Biochemist: The target is a cupin type-2 domain-containing protein from Halobacteria: MGYRAVDVDSVEPEPDRPCECRKLSDPGELDAAAINRFRAAPGEQLPLAYHYHETQQEAFYVLDGTLAVETPDRTYEVPADDLFVVDPESPQRAYNPEDADAPVTVLAIGTPPAAGDAVAYDPDDE

The starting antibody Fv has a heavy chain (HC) and a light chain (LC), each numbered sequentially: VH: EVQLVESGGGLVQPGRSLRLSCTASGFIFRRFWMSWVRQAPGKGLEWVAEIKRKSENYHTEYAESVKGRFTISRDDSKSIVYLQMNSLRTEDTALYYCTRYKFSVDPGLSTIATFLDVWGKGTTVTVSS VL: DIQMTQSPSSVSASVGDRVTITCRASQSIGNWLNWYQQKPGKAPKLLIFAASSLYSGVPSRFSGSGSGTDFTLTISSLQPEDFASYFCQQSYSSPLTFGGGTKVEME

Backbone model:
């Protein structure tokens, strides 16, 4: 039995990422899920590349701004206070369009946590 | 279930040729680079060759020790990668593993990480007189 | 070609020991260094990628550190199933190259 509160603003951003990324699970000793907070300026993307997860289901809760999510079938627009869910084996690239007027802030939740699970995807190899 | 199954190994004399095959199942084969890695008896691991995907024009690379003698190729419609081994030498004697590259883009990474995540059980090639 | 020098070539240890294996690259490879475990008669299995990232399903007693040219694999408390050979491998450039291996064996 135990409780932990995490001051998210005190968590150091990950270096050399396409946008600001704070990994929150380790500071909170949270084993059941990966939780990350992203903040992307116009033109920035959340991931290193277009990708899919082999086993992880992921959800993006939009805290502020509007998130664009490119998929093979269409691009989704996800406004603040909405949730976008990505099943395993579903390619996507979450980003903030270049013509956006503000940053987007997103809470990304993935379960189970799994290192090496996110696989780069190139539609030209379909 | 992701699997790689090698075949085509055997005993051959020096100077002869052998073709190895690796049949992939349980994943979308065309999305991955493929490789051969060998291990001589009682020795370490030696990368032999790789073949990229259609988007990279199926480019290949070879270890210096096999360049000009070995050819890696793939058939995406059959999910098979091949290793044609010509002018075999006794030092080519090894267990030959088929391997799959994975390109990981985990949120903690600053660049795409590359590693060999799936290995077959290997097929033995013995080159002796 | 990038040469990977791994040491020691073997270590005798007991269950519960801390084991440290080192790997040195002949040129800087950033953090593009992987560690594999190989048990006798089996194919290698990935333990660590990107120098320090623990692959999913690998016990937390394994850890990796280092960047540039010098890298370390640590087993914090050796278990019976950890007696195996360990290989580092650079993924910076082709040709991919492996260290010569470290055999961890029961004392």
């Amino acid at each position: 039995m135990g409780y932990r509160a995490v001051d998210v603003d005190s968590v150091e951003p990950e270096p050399d990422r396409p946008c600001e990324c704070r990994k929150l699970s380790d500071p909170g000793e949270l084993d059941a899920a990966a939780i990350n907070r992203f903040r992307a300026a116009p033109g920035e993307q959340l991931p290193l590349a277009y990708h899919y997860h082999e086993t992880q289901q992921e959800a993006f809760y939009v805290l502020d701004g509007t998130l664009a999510v490119e998929t093979p079938d269409r691009t989704y627009e996800v406004p603040a206070d909405d949730l976008f869910v990505v099943d395993p084996e579903s390619p996507q690239r979450a980003y903030n369009p270049e013509d956006a007027d503000a940053p987007v802030t997103v809470l990304a939740i993935g379960t189970p946590p799994a290192a090496g699970d996110a696989v780069a995807y190139d539609p030209d190899d379909e | 279930e992701v699997q790689l199954v090698e075949s085509g190994g055997g005993l051959v004399q020096p100077g002869r040729s052998l073709r190895l095959s690796c049949t992939a199942s349980g994943f979308i084969f065309r999305r991955f680079w493929m490789s051969w890695v060998r291990q001589a008896p009682g020795k370490g691991l030696e990368w032999v060759a790789e073949i990229k995907r259609k988007s990279e024009n199926y480019h290949t690379e070879y270890a210096e020790s096999v360049k000009g003698r070995f050819t890696i190729s793939r058939d995406d419609s059959k999910s098979i990668v091949y290793l044609q081994m010509n002018s075999l030498r006794t030092e080519d004697t090894a267990l030959y593993y088929c391997t799959r590259y994975k390109f990981s883009v985990d949120p903690g990474l600053s660049t795409i990480a590359t590693f060999l995540d799936v290995w077959g059980k290997g097929t033995t090639v013995t080159v002796s007189s | 070609d990038i040469q990977m020098t791994q040491s020691p070539s073997s270590v005798s240890a007991s269950v519960g020991d801390r084991v440290t294996i080192t790997c040195r690259a002949s040129q800087s490879i950033g953090n593009w260094l992987n560690w594999y475990q190989q048990k006798p008669g089996k194919a290698p299995k990935l333990l660590i990628f990107a120098a320090s990232s623990l692959y999913s399903g690998v016990p937390s007693r394994f850890s990796g550190s280092g960047s540039g040219t010098d890298f370390t694999l640590t087993i914090s408390s050796l278990q019976p199933e950890d007696f195996a050979s360990y290989f580092c491998q650079q993924s910076y450039s082709s040709p991919l190259t492996f260290g010569g291996g470290t055999k961890v064996e029961m004392e």

Structural biologist: All the structures and binding outcomes here are computed predictions, and none comes from an assay.

Biochemist: Do HC Arg53Leu, HC Val105Glu and LC Ser56Tyr together damage binding?

Structural biologist: They do; predicted binding suffers badly. In the starting design, our baseline, HC Arg53 forms a salt bridge with target Asp125, HC Val105 nestles against target Leu48, His51, Ala118 and Ala120, and LC Ser56 shares a backbone hydrogen bond with target Ala115. The mutant has no reliable pose. Losing a charge pair or burying a carboxylate could each be costly, but no single edit can be blamed.

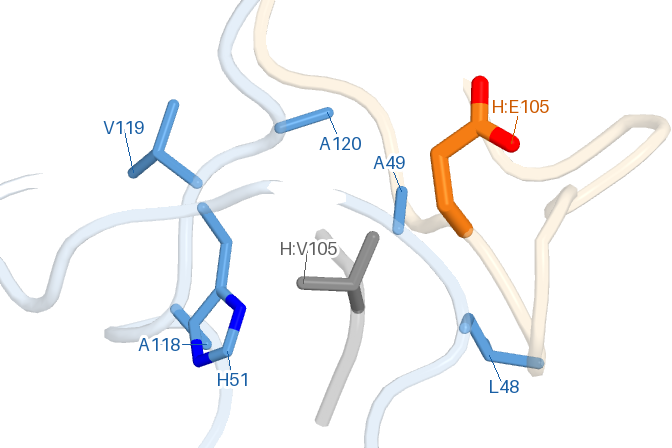
HC Val105Glu overlaid on the baseline pose near target Leu48, His51, Ala118 and Ala120, with the old side chain gray, the new one orange and target residues blue. Each close-up shows one of several predicted models, with close polar atoms joined by dashes; only those that persist from model to model count as bonds in the text.

Biochemist: Does binding go down after LC Tyr55Arg?

Structural biologist: Yes, it is predicted to go down. This CDR-L2 tyrosine rests against target Gly116, whereas arginine only grazes target Ala115. A flat ring probably covers the exposed glycine backbone better than a flexible, charged chain does.

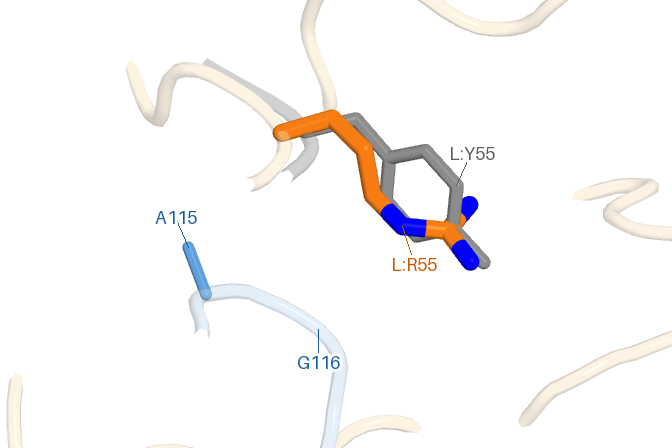
LC Tyr55Arg beside target Ala115 and Gly116.

Biochemist: How would you describe the impact of HC Phe103Leu?

Structural biologist: Positive, according to the prediction, so this becomes the baseline. Leucine keeps this CDR-H3 position's backbone hydrogen bond with target Ala120 and also packs against that residue. Elsewhere, HC Arg53 gains a hydrogen bond to the same alanine's backbone, HC Arg31 meets target Tyr52, and HC Ser55 meets target Asp122. The smaller side chain may let neighboring loops settle closer.

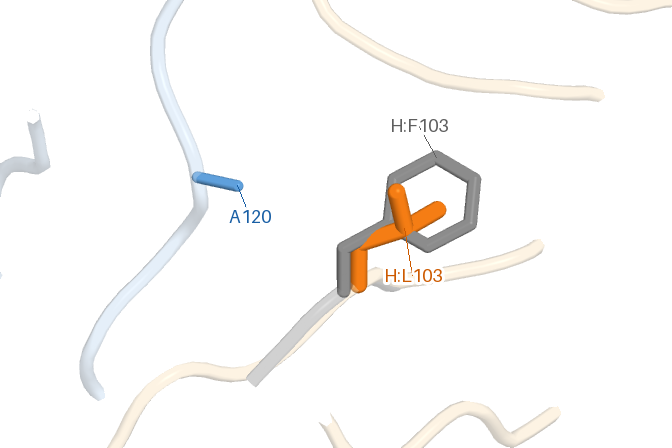
HC Phe103Leu beside target Ala120.

Biochemist: Does LC Ser94Thr help or hurt?

Structural biologist: Neither; modelled binding is about the same, and the baseline keeps serine. Neither residue makes a lasting target contact from this spot in CDR-L3, so the added methyl group presumably has little to act on.

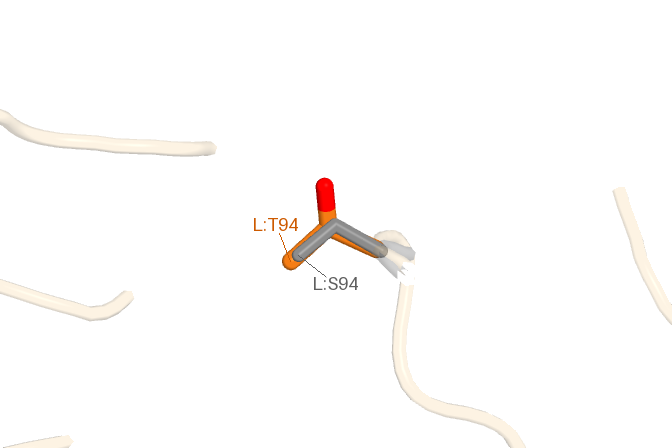
LC Ser94Thr, with no target residue close enough to draw.

Biochemist: Is the HC Asp106Met mutant a better binder than the baseline?

Structural biologist: No, it is predicted to be far poorer. This CDR-H3 aspartate lies against target Ala115 and Gly116 and hydrogen-bonds to the backbone of target Gly116, Asp117 and Ala118. Methionine merely brushes target Leu48. Although HC Lys102 gains contact with target Asp117, other loop residues lose contacts with target Arg17, His51 and Ala118. A short carboxylate can gather several backbone NH groups, so it probably anchors the loop.

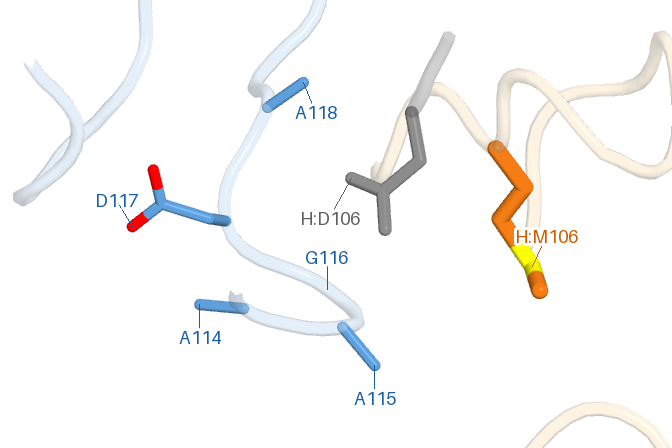
HC Asp106Met beside the target stretch from Ala114 to Ala118.

Biochemist: Assess whether combining HC Arg31Lys, HC Asp106Leu and LC Ser56Phe damages binding.

Structural biologist: It does; computed binding falls sharply. In the baseline, HC Arg31 of CDR-H1 pairs with target Glu126 and leans on target Tyr52 and Tyr121, while LC Ser56 sits against target Ala114. No trustworthy pose emerges for the mutant. Leucine cannot make the side-chain hydrogen bonds of HC Asp106, which makes it a suspect, though the other edits may contribute.

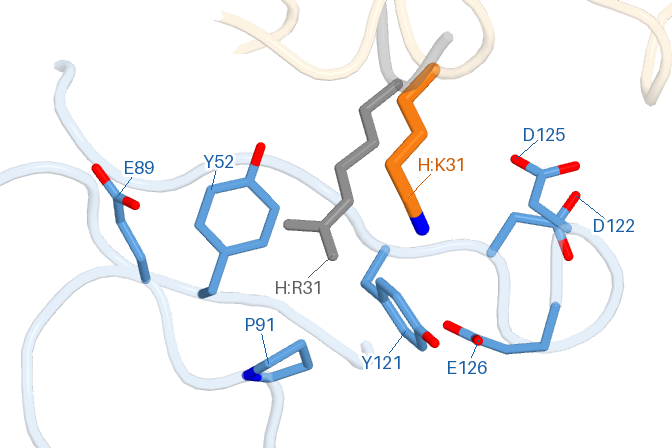
HC Arg31Lys near target Tyr52, Glu89, Tyr121 and Glu126.

Biochemist: After HC Ser110Asp, does binding drop?

Structural biologist: Yes, the predicted drop is large. This CDR-H3 serine lightly touches target Pro15, Asp16 and Leu48. With aspartate the pose shifts, leaving the new residue skimming target His53, Gln56 and Glu58. HC Arg30, Arg31 and Val105 lose their packing against target Glu126, Tyr121 and Leu48, respectively. Repulsion from target Asp16 is a plausible trigger.

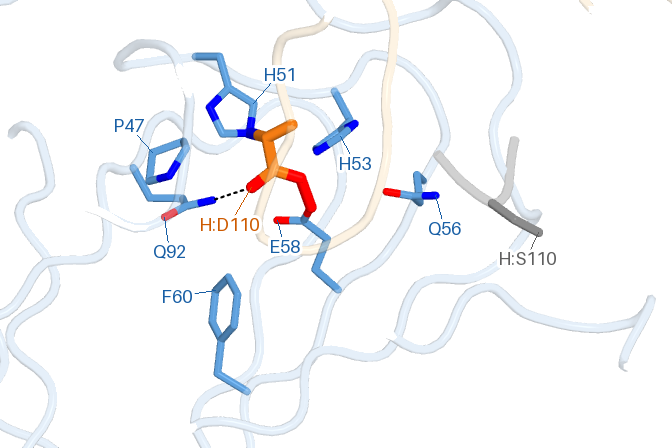
HC Ser110Asp near target His53, Gln56 and Glu58, with the old binder overlaid on the new pose.

Biochemist: What impact does HC Asp106Ile have?

Structural biologist: A strongly negative one is expected. Isoleucine's branched hydrocarbon cannot replace the aspartate's hydrogen bonds to the target backbone from Gly116 to Ala118. That is the likely cause, although the mutant gives no dependable pose to inspect.

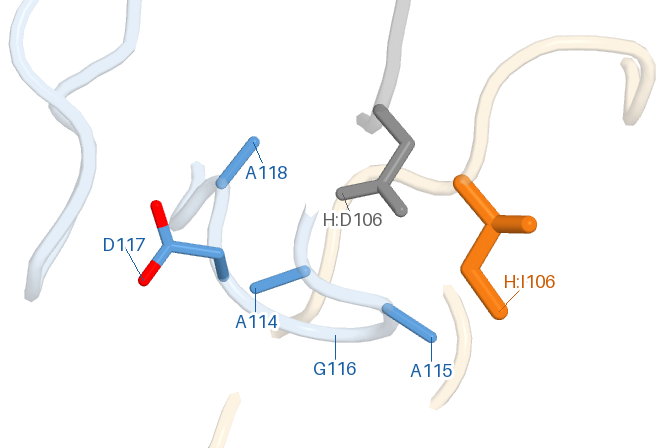
HC Asp106Ile alongside target Ala114 through Ala118.

Biochemist: Do HC Lys102Val, LC Trp32Phe and LC Phe49Tyr together help or hurt?

Structural biologist: They hurt predicted binding severely. HC Lys102 forms a salt bridge with target Glu54, hydrogen-bonds to the backbone of target Gly116 and lies against target Val119. The framework residue LC Phe49 covers target Ala115 and Gly116, while LC Trp32 has no persistent contact. The mutant cannot be placed with confidence, so the contacts don't reveal which edit matters.

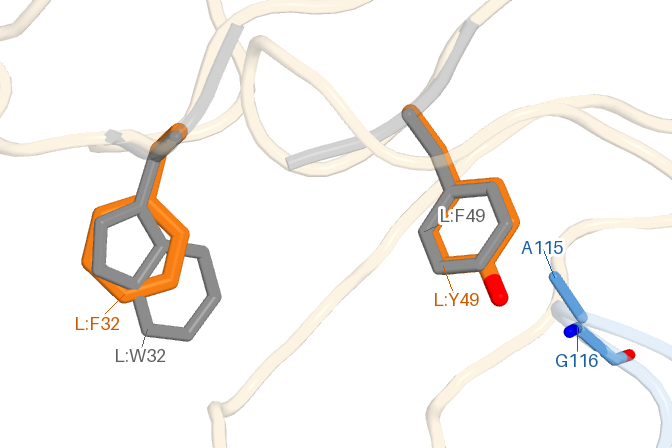
LC Phe49Tyr and LC Trp32Phe overlaid on the baseline pose, with target Ala115 and Gly116.

Biochemist: Does the HC Ser104Asn mutant bind better than the baseline?

Structural biologist: Yes, it is the better binder in the prediction, and the edit joins HC Phe103Leu in the baseline. Asparagine keeps serine's hydrogen bond to the backbone of target Ala118 and adds packing against target Gly116. HC Pro107 loses its backbone hydrogen bond to target Arg17, but the longer polar side chain's closer fit seems to outweigh that.

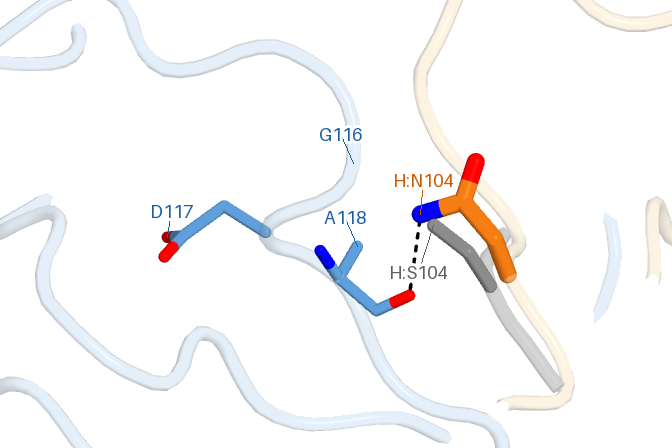
HC Ser104Asn beside target Gly116, Asp117 and Ala118.

Biochemist: Is LC Tyr55Thr damaging?

Structural biologist: It is; modelled binding suffers. The ring's contact with target Gly116 disappears, and threonine finds no stable replacement. Neighboring LC Ser56 also loses its packing against target Ala114 and its backbone hydrogen bond with target Ala115. As with arginine, the missing aromatic face is the likely problem.

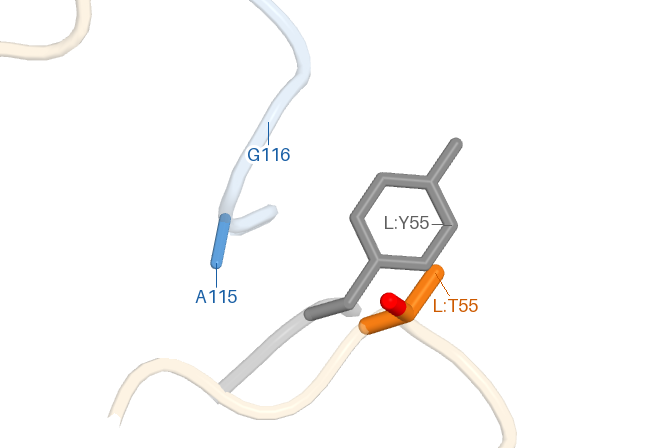
LC Tyr55Thr near target Ala115 and Gly116.

Biochemist: Does binding fall with HC Asp106Leu alone?

Structural biologist: Yes, it is predicted to fall steeply, and no convincing pose remains. Leucine resembles aspartate in shape but lacks the oxygens that bond to the target backbone, which suggests that filling the space is not enough. This edit could also account for the loss in the earlier triple mutant containing it, though that doesn't clear its companions.

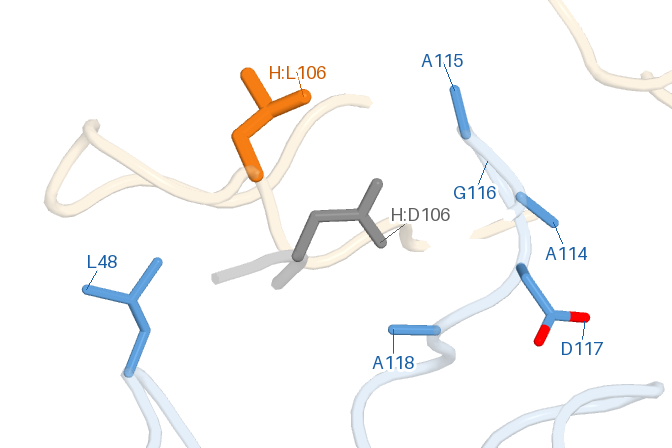
HC Asp106Leu with target Leu48 and Ala114 through Ala118.

Biochemist: How would you describe the combined impact of HC Val105Phe, Gly108Glu and Ser110Ala?

Structural biologist: Very negative, by the prediction. HC Val105 fits among target Leu48, His51, Ala118 and Ala120. HC Gly108 just reaches target Glu14, Arg17 and Lys23, and HC Ser110 makes only glancing contacts. The mutant's placement is uncertain. Phenylalanine may overfill the valine's niche, or glutamate may strain the loop, but these effects can't be separated from the serine's loss.

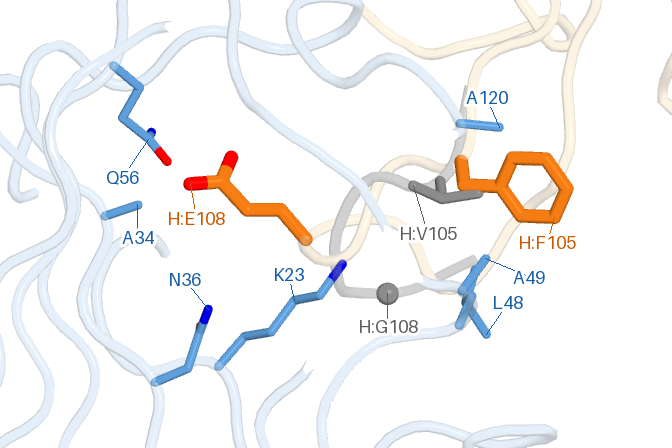
HC Val105Phe and Gly108Glu overlaid on the baseline pose near target Lys23, Asn36, Leu48 and Ala120.

Biochemist: Does HC Gly108Ala help or hurt?

Structural biologist: It hurts computed binding. Like glycine, alanine makes only faint contacts, now with target Arg17, Lys23 and Asn36. Along the loop, HC Val105 loses packing against target Leu48 and Ala118 while gaining Ala49, and HC Asp106 loses it against target Ala115. New contacts from HC Leu103 and Asn104 apparently don't compensate. The loop may need glycine's small size or backbone freedom.

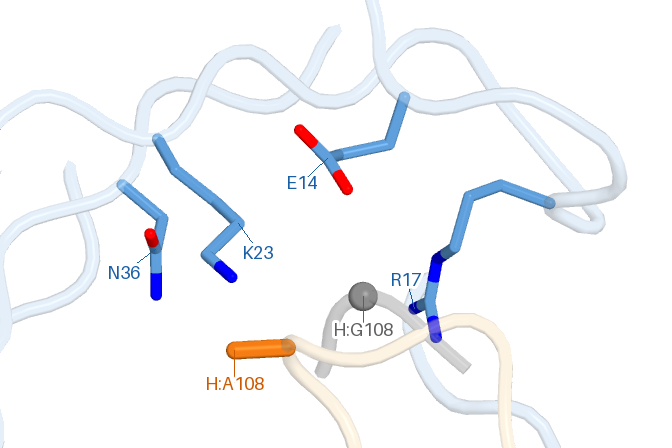
HC Gly108Ala near target Glu14, Arg17, Lys23 and Asn36.

Biochemist: Is the mutant with HC Lys102Val, Thr111Tyr and Ile112Pro a better binder than the baseline?

Structural biologist: Yes, it is predicted to be better, and all three edits carry forward. Valine gives up lysine's bonds to target Glu54 and Gly116 and only grazes target Val119. HC positions 111 and 112 brush target Leu48 both before and after, so the local contacts don't explain the gain. Elsewhere, HC Ile28 packs against target Glu89, and HC Arg31 hydrogen-bonds to that glutamate's backbone. The edits may jointly reshape CDR-H3, but none earns individual credit. Since HC Lys102Val also appears in a far poorer mutant, its context seems to matter.

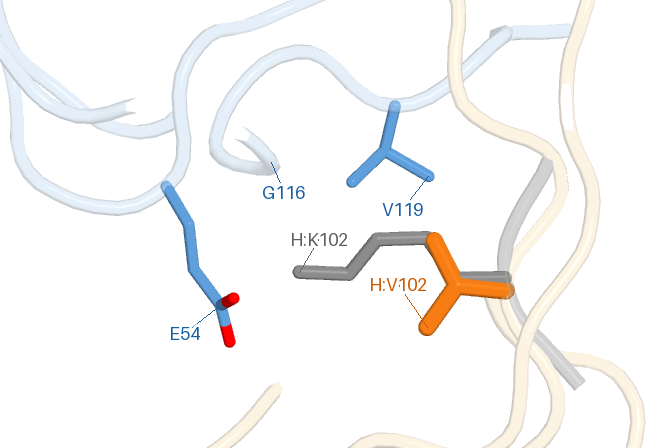
HC Lys102Val with target Glu54, Gly116 and Val119.

Biochemist: Assess whether HC Asp106Val damages binding.

Structural biologist: It does; predicted binding suffers greatly. The hydrogen bonds to target Gly116, Asp117 and Ala118 vanish, leaving valine in marginal contact with target Arg17 and Leu48. HC Leu109 and Ser110 also lose hydrogen bonds to target Arg17 and Pro15, respectively, again suggesting that the aspartate steadies the wider loop.

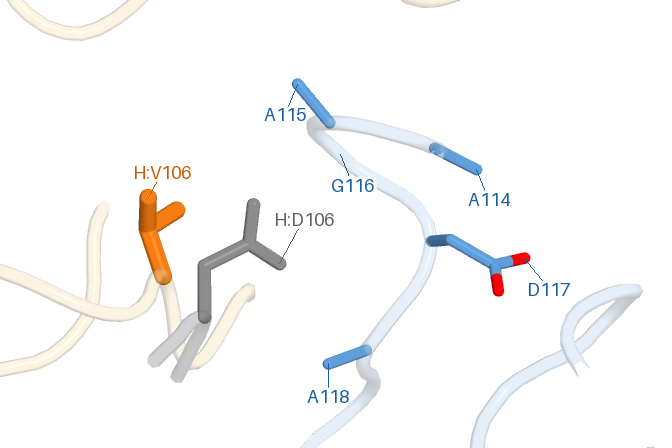
HC Asp106Val beside target Ala114 through Ala118.

Biochemist: After HC Asp106His, does binding go down?

Structural biologist: Yes, it is expected to go down, though less drastically than with the hydrophobic replacements. Histidine stays against target Ala115 but loses the hydrogen bonds to the target backbone, and HC Ile28 loses its packing against target Glu89. A polar ring may be easier to accommodate here, yet it doesn't reproduce the carboxylate's bonding.

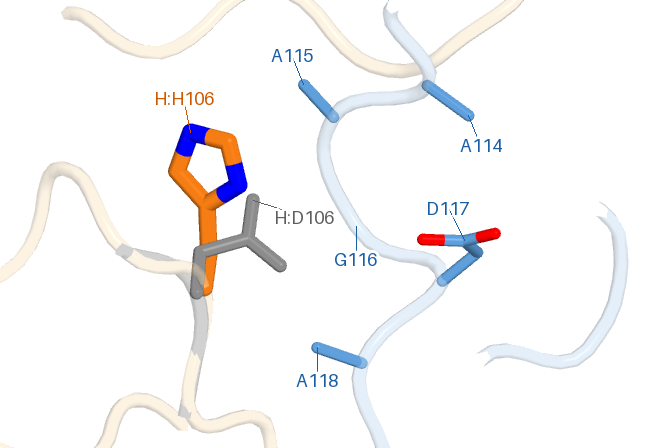
HC Asp106His next to target Ala114 through Ala118.

Biochemist: Which design comes out best overall?

Structural biologist: The one carrying HC Lys102Val, Phe103Leu, Ser104Asn, Thr111Tyr and Ile112Pro. It is predicted to bind far better than the start, with a confidently modelled interface: VH: EVQLVESGGGLVQPGRSLRLSCTASGFIFRRFWMSWVRQAPGKGLEWVAEIKRKSENYHTEYAESVKGRFTISRDDSKSIVYLQMNSLRTEDTALYYCTRYVLNVDPGLSYPATFLDVWGKGTTVTVSS VL: DIQMTQSPSSVSASVGDRVTITCRASQSIGNWLNWYQQKPGKAPKLLIFAASSLYSGVPSRFSGSGSGTDFTLTISSLQPEDFASYFCQQSYSSPLTFGGGTKVEME

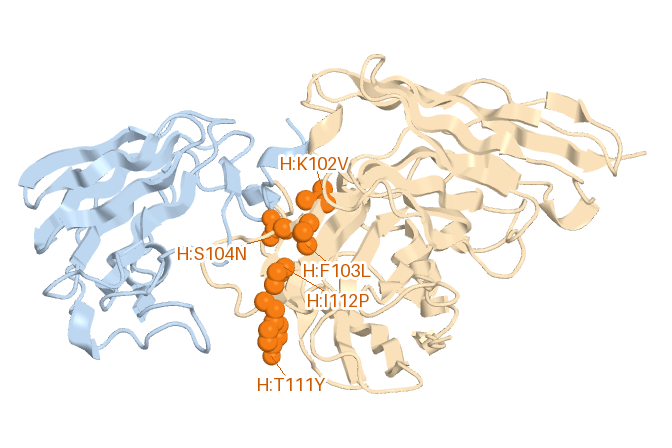
The whole final complex, with the target pale blue, the binder pale orange and side chains that differ from the start as orange spheres.

Biochemist: What does this target want from a binder?

Structural biologist: The predictions favor a CDR-H3 that grips the target backbone from Gly116 to Ala120. That means aspartate at HC 106 above all, with asparagine at HC 104 and leucine at HC 103. A compact valine at HC 105 fits beside target Leu48 and His51, although no mutant changes it alone. Glycine is preferred at HC 108, and HC Val102, Tyr111 and Pro112 are favored as a set.

Around that loop, LC Phe49 and Tyr55 lay aromatic rings over target Gly116, with direct support for keeping the tyrosine. Arginines meet the target's acids in the model: HC Arg30 and Arg31 pair with target Glu126, HC Arg53 with target Asp125, and HC Arg100 with target Glu54.

The predictions argue against hydrophobic residues or histidine at HC 106, aspartate at HC 110, even a methyl group at HC 108, and removing the ring at LC 55.